# Designing a minibinder for an Aeromonas phage protein

The target is an HK97 gp10 family phage protein from Aeromonas.

Target sequence: MPGGLSRKRRARAINVTGLSESVDAFKALPATIRKQLVAAVNDVATATRSDMVNRIAADGFNTASVRARIRLDKANASNDVATISLDLKKIPFSRVKFASQRTDGTGTRASVWVLRGGKRVQVYGFINPYGKKRRPMIRYAKAGKPRLVMAGGVGLRGWWNDIITEQFLDELQANLASTFTRRVT

Starting binder: MKKLKEMSLKEQLELFFEKNKGIKELIKKSPKPITIKSDKGELKIAFDADGVLLNFMKKFFKKQE

Structure prediction before any mutation:
Amino acid sequence: MPGGLSRKRRARAINVTGLSESVDAFKALPATIRKQLVAAVNDVATATRSDMVNRIAADGFNTASVRARIRLDKANASNDVATISLDLKKIPFSRVKFASQRTDGTGTRASVWVLRGGKRVQVYGFINPYGKKRRPMIRYAKAGKPRLVMAGGVGLRGWWNDIITEQFLDELQANLASTFTRRVT
Amino acid sequence: MKKLKEMSLKEQLELFFEKNKGIKELIKKSPKPITIKSDKGELKIAFDADGVLLNFMKKFFKKQE
Repeated sequence: MPGGLSRKRRARAINVTGLSESVDAFKALPATIRKQLVAAVNDVATATRSDMVNRIAADGFNTASVRARIRLDKANASNDVATISLDLKKIPFSRVKFASQRTDGTGTRASVWVLRGGKRVQVYGFINPYGKKRRPMIRYAKAGKPRLVMAGGVGLRGWWNDIITEQFLDELQANLASTFTRRVT
Repeated sequence: MKKLKEMSLKEQLELFFEKNKGIKELIKKSPKPITIKSDKGELKIAFDADGVLLNFMKKFFKKQE
């Protein structure tokens, strides 16, 4: 089960003249078949986005907040590519049901923990010992000087990477093939 | 010869592949139906209709032997 895509993969920007010319088959299709192909792509993309949202929300994230970070851009007659995009903007911890604080063994640092794949994992942060209310804080550099800011949320990159495994992609390819086959047979 | 309107979707697709035999060369270097991208603070999954079409052709006509 573990062993999701730990590496970032970019779509290859291939500028081979012969390949560019060979990928125009979509535009040459009869309109009726092109409509079915677009529908199949969009059916699978829509279901996939819903599945991703549900799997992430199961870890306690507010569903609307997850939906706002996972955008679907559907294919159409003039654009033969559908995309599911993850926005890396953090989701506030106030919208994460199972977010909790823990103090490390030294008592001088705290961390925030959330569920990821049903297991508690540490995101970062520490308690501000000088505030009236102890809050998780993080360090970052601004203008070369370290600063303390409140740990406000967590981004979904880890959850996205956990979902996008080789098996997940293989299943998507199979779903695309079967969905299109059903629509044209 | 049938008119396109009188043909089933399967027949129309088969006619398309027959008329566009150069598509066999696409199988060797076909675009993938699914690709992963990283772009300016976003991660993306792209579903490519051309890749789906070519994979369908490969599987569908291979079974007609």

All structures and outcomes here are computed, not measured, with each effect judged by comparing predicted interfaces.

## Lys29 to Arg, Ser38 to Pro

Problem: Binder Lys29 touches target Leu19, while Ser38 has no steady contact. Would this candidate be predicted to outbind the starting design?

Solution: Probably not; it falls short. Neither new residue holds a contact, and proline may disturb the binder's first strand. The start remains the working design.

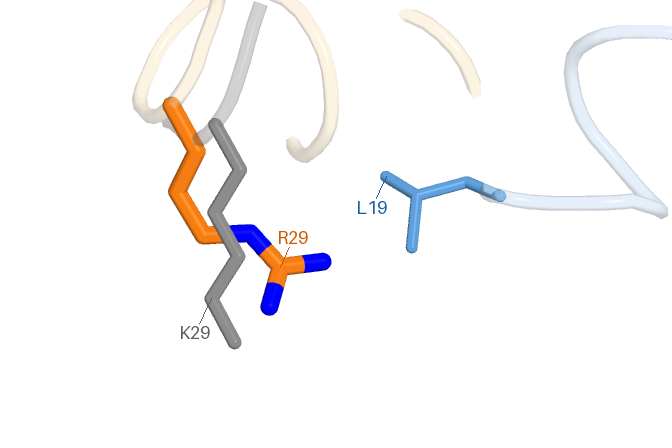
Lys29 to Arg near target Leu19, with the old side chain gray, the new one orange and target residues blue. Only one of the repeated predictions is pictured each time, with dashes for its possible hydrogen bonds; the description keeps to bonds found in a majority of the models.

## Ser38 to Glu, Asp50 to Met

Problem: Binder Ser38 is unengaged, and Asp50 touches target Phe26 near the like-charged Asp80. Which way does predicted affinity shift?

Solution: Upward. Glu38 forms a salt bridge with target Arg157, and Met50 packs against target Ala25 and Phe26. Either the new charge pair or swapping a repelled acid for a hydrophobic chain could help. Both mutations enter the working design.

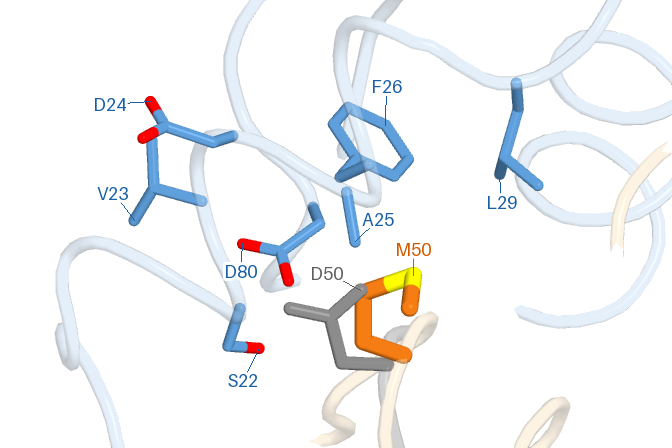
Asp50 to Met near target Ala25, Phe26 and Asp80.

## Val52 to Phe

Problem: Binder Val52 rests against target Leu37 and Leu176. Does the candidate retain less predicted affinity than the working design?

Solution: No, about the same, so valine stays. The ring also reaches target Ala177 and Phe180, but binder Phe47 loses target Leu176, perhaps cancelling the gain.

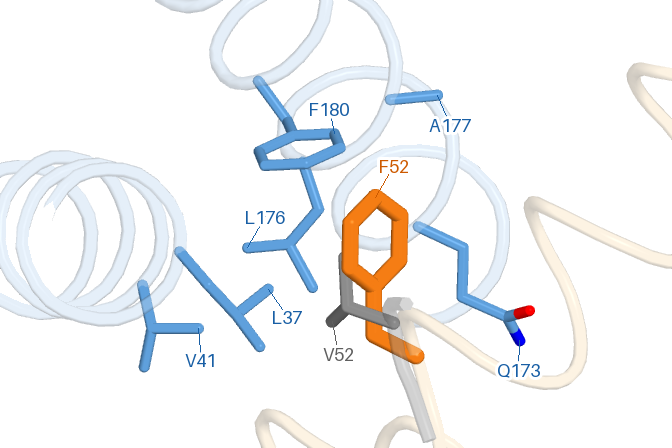
Val52 to Phe among target Leu37, Leu176, Ala177 and Phe180.

## Glu38 to Gln, Ala46 to Glu

Problem: Binder Glu38 pairs with target Arg157, and Ala46 grazes target Val81 through Thr83. Would this candidate beat the working design in modelled binding?

Solution: Probably not; they are even, and neither mutation is kept. Gln38 only brushes Arg157, while Glu46 packs against Val81. The salt bridge may be dispensable, or the new packing may compensate.

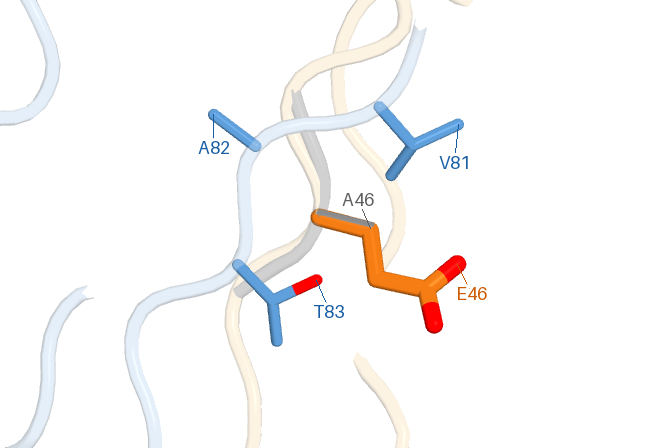
Ala46 to Glu beside target Val81, Ala82 and Thr83.

## Leu26 to Asn, Leu53 to Arg

Problem: Binder Leu26 touches target Glu21 and Ser22, and Leu53 meets target Leu29, Leu37 and Phe180. Where does predicted affinity go?

Solution: Sharply downward, and the pair is dropped. The binder cannot be placed with confidence, so its contacts are unknown. Burying arginine's charge among hydrophobic residues is a plausible cause, though Asn26 may contribute.

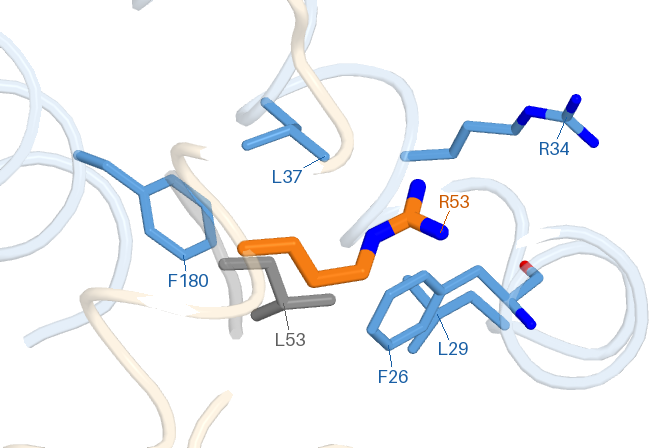
Leu53 to Arg near target Leu29, Leu37 and Phe180.

## Ile23 to Val, Pro33 to Leu

Problem: Binder Ile23 touches target Ala25, and loop residue Pro33 touches target Gln173. Is less affinity predicted?

Solution: No, about the same, so the working design stands. Both contacts survive, and Leu33 adds target Leu176. These sites seem to tolerate modest nonpolar swaps.

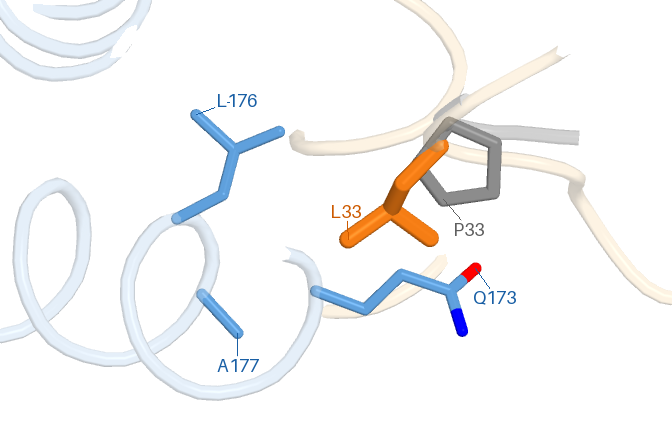
Pro33 to Leu beside target Gln173 and Leu176.

## Ala46 to Asp, Phe47 to Met

Problem: In the binder's second strand, Ala46 skims the target, while Phe47 nestles among target Ala45, Thr48, Ala82, Ile84, Leu172 and Leu176. Would this candidate be expected to bind better?

Solution: Probably not; it ties and is set aside. Asp46 hydrogen-bonds to target Thr83, and Met47 keeps all that packing except Thr48. Flexible, hydrophobic methionine apparently fills much of the ring's space.

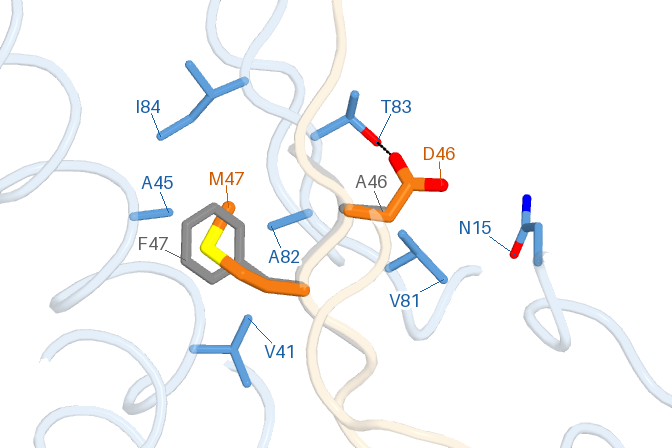
Phe47 to Met and Ala46 to Asp near target Ala45, Ala82, Thr83 and Ile84.

## Lys10 to Tyr, Phe47 to Gln

Problem: Binder Lys10 has no steady contact in the working design, and Phe47 fills its largely hydrophobic pocket. Which way does computed affinity move?

Solution: Downward, so both mutations are discarded. Tyr10 finds no partner. Gln47 hydrogen-bonds to the backbone of target Val41 but loses packing on Thr48, Ala82, Ile84 and Leu172. A polar amide probably suits this pocket poorly, although it is not tested alone.

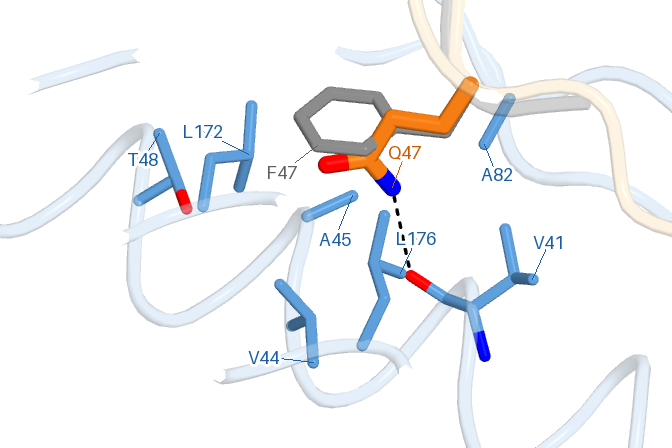
Phe47 to Gln among target Val41, Ala45, Leu172 and Leu176.

## Lys10 to Leu

Problem: Binder Lys10, in the second helix, still lacks a steady partner. Does this candidate retain less predicted affinity?

Solution: No, it holds more, and Leu10 joins the working design. It packs against target Val184 and Thr185, and binder Lys29 gains a salt bridge with target Glu21. Leucine seems to fit the target's chain end, which neither lysine nor tyrosine steadily engages here.

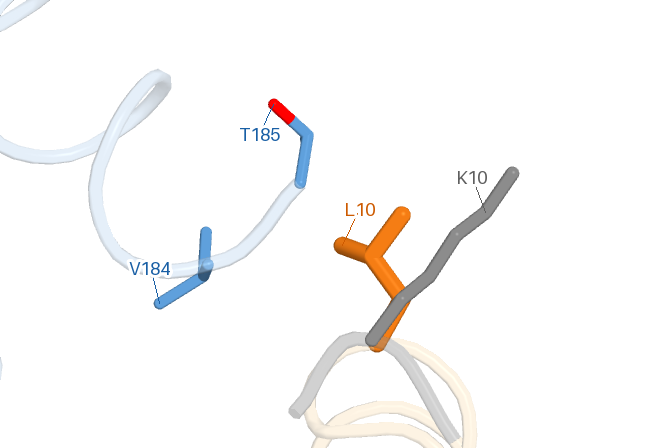
Lys10 to Leu beside target Val184 and Thr185.

## Val52 to Phe, with Leu10 in place

Problem: Binder Val52 now touches target Leu37, Leu176 and Phe180. Would phenylalanine be predicted to beat it?

Solution: Probably not; they are even, and valine stays. Phe52 adds target Ala177, but binder Phe47 again loses target Leu176. The extra bulk appears merely to redistribute packing.

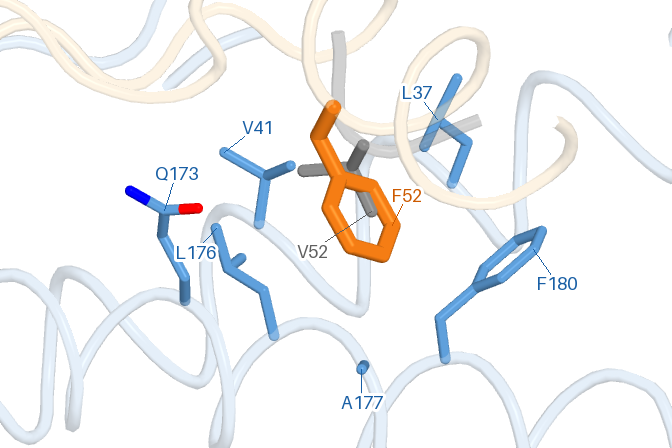
Val52 to Phe near target Leu37, Leu176, Ala177 and Phe180.

## Val52 to Phe, Leu53 to Phe

Problem: These neighbors in the binder's fourth helix share target Leu37 and Phe180, and Leu53 also touches target Leu29. How does predicted affinity respond?

Solution: It drops, and the pair is rejected. Phe53 gains target Ile33 but loses Phe180. Since Phe52 alone is neutral, suspicion falls on position 53 or on crowding between the rings.

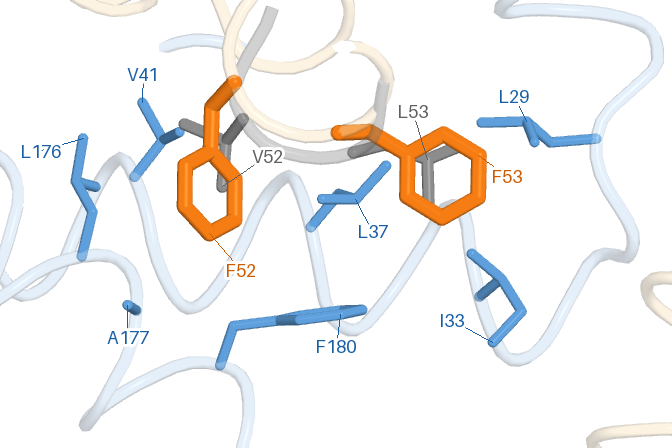
Val52 to Phe and Leu53 to Phe among target Leu29, Ile33, Leu37 and Phe180.

## Leu53 to Phe

Problem: Binder Leu53 sits between target Leu29, Leu37 and Phe180. Does this mutation alone leave less predicted affinity?

Solution: Yes, so leucine stays. The ring again trades target Phe180 for Ile33, and binder Leu9 and Leu13 each lose a contact. Shape evidently matters here, beyond hydrophobicity.

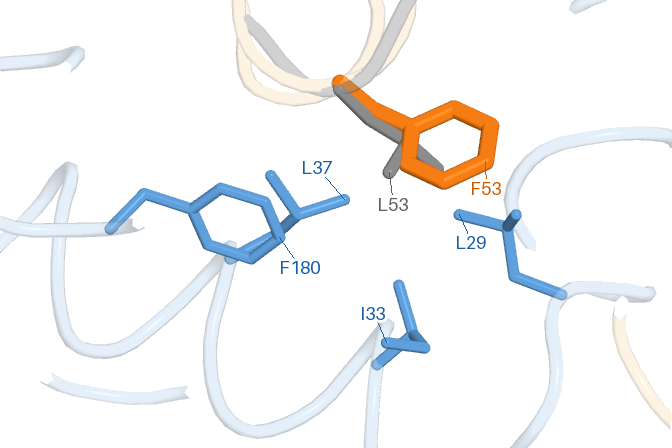
Leu53 to Phe among target Leu29, Ile33, Leu37 and Phe180.

## Ala49 to Thr

Problem: Binder Ala49 touches target Leu37 and Asp80, bonding backbone to backbone with the latter. Would threonine be predicted to bind better?

Solution: Probably not; they are level, and alanine stays. Thr49 adds target Phe26 and Val41, plus another hydrogen bond to Asp80's backbone. The contacts do not explain the lack of gain.

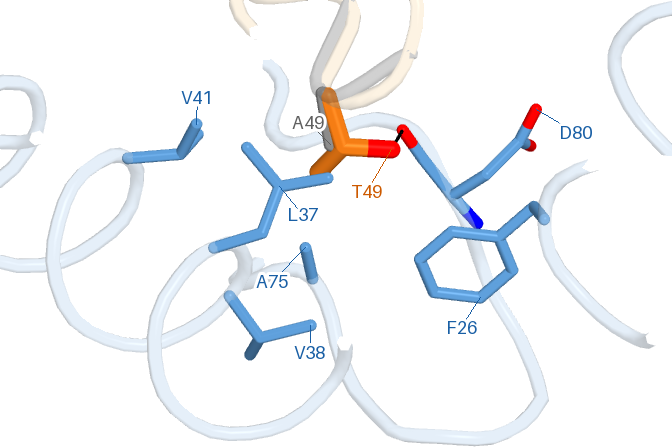
Ala49 to Thr near target Phe26, Leu37, Val41 and Asp80.

## Leu13 to Tyr, Phe56 to Asn

Problem: Binder Leu13 touches target Ile33, and Phe56 covers target Phe180, Thr181 and Val184. Which direction does modelled affinity take?

Solution: Downward, so neither is kept. Tyr13 leaves Ile33 and only grazes Phe180. Asn56 hydrogen-bonds to target Thr181 and Ala177's backbone, which probably cannot repay the hydrophobic packing lost at both sites.

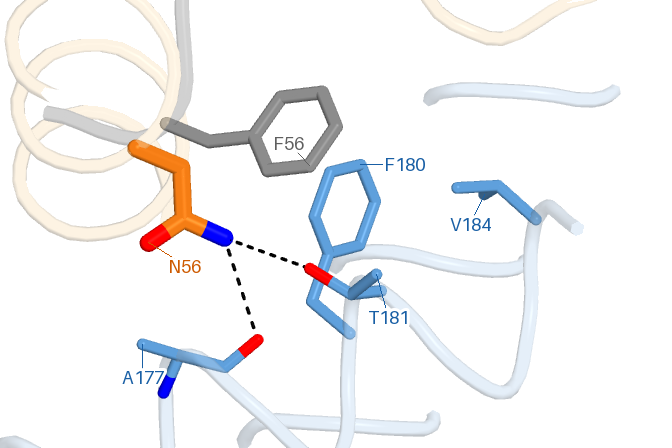
Phe56 to Asn beside target Ala177, Phe180, Thr181 and Val184.

## Leu13 to Val, Ala49 to Val

Problem: Binder Leu13 meets target Ile33, and Ala49 meets target Leu37 and Asp80. Does this candidate retain less predicted affinity?

Solution: Yes, and it is set aside. Val13 keeps Ile33 and Val49 adds target Phe26 and Val41, yet binder Phe47, Val52 and Phe56 each lose a contact. Valine may nudge the fourth helix at position 49 or suit the helix at position 13 poorly.

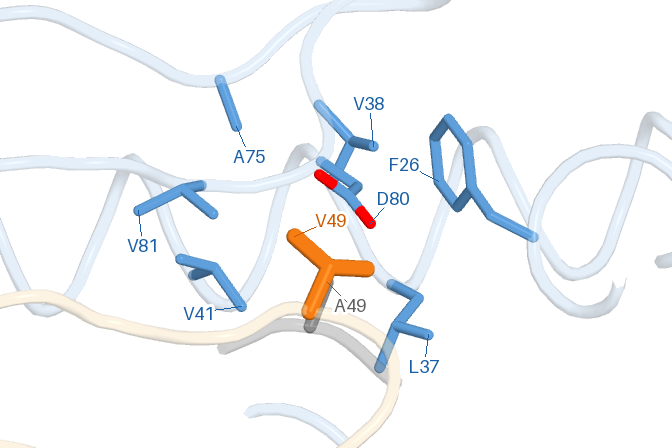
Ala49 to Val near target Phe26, Leu37, Val41 and Asp80.

## The resulting design

The best design carries Lys10 to Leu, Ser38 to Glu and Asp50 to Met. It is predicted to bind far better than the start, with a confidently modelled interface.

Final sequence: MKKLKEMSLLEQLELFFEKNKGIKELIKKSPKPITIKEDKGELKIAFDAMGVLLNFMKKFFKKQE

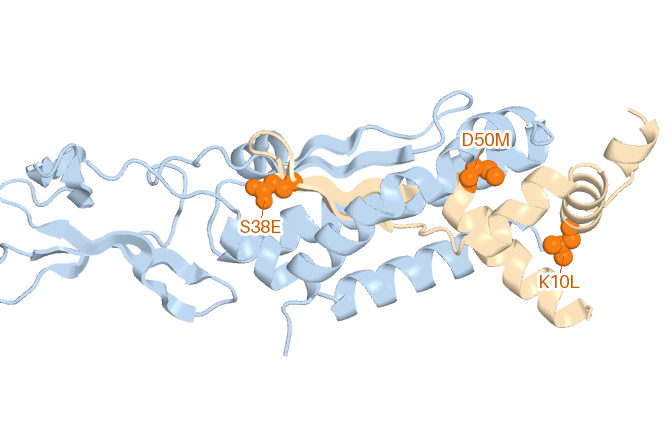
The whole final complex, with the target pale blue, the binder pale orange and side chains that differ from the start as orange spheres.

## What this target wants

The predictions favor a binder strand whose residues 43, 45 and 47 pair backbones with target Leu86, Ile84 and Ala82. Position 47 suits a large hydrophobic side chain, phenylalanine or perhaps methionine. Nearby, binder Ile34, Ile36, Leu43 and Ile45 cover target Trp160, Leu169, Leu172 and Leu176.

Helices supply further nonpolar packing: binder Met50 on target Phe26, Val52 and Leu53 on target Leu37 and Phe180, Phe56 on target Phe180, Leu13 on target Ile33, and Leu10 on target Val184. Binder Glu38 complements target Arg9 and Arg157, though its charge may be optional.

The predictions argue against phenylalanine at binder position 53. Less firmly, because those mutations come in pairs, they disfavor polar or charged residues at 47, 53 and 56, and an acid at 50. Extra bulk at 49 or 52 adds contacts without a predicted gain.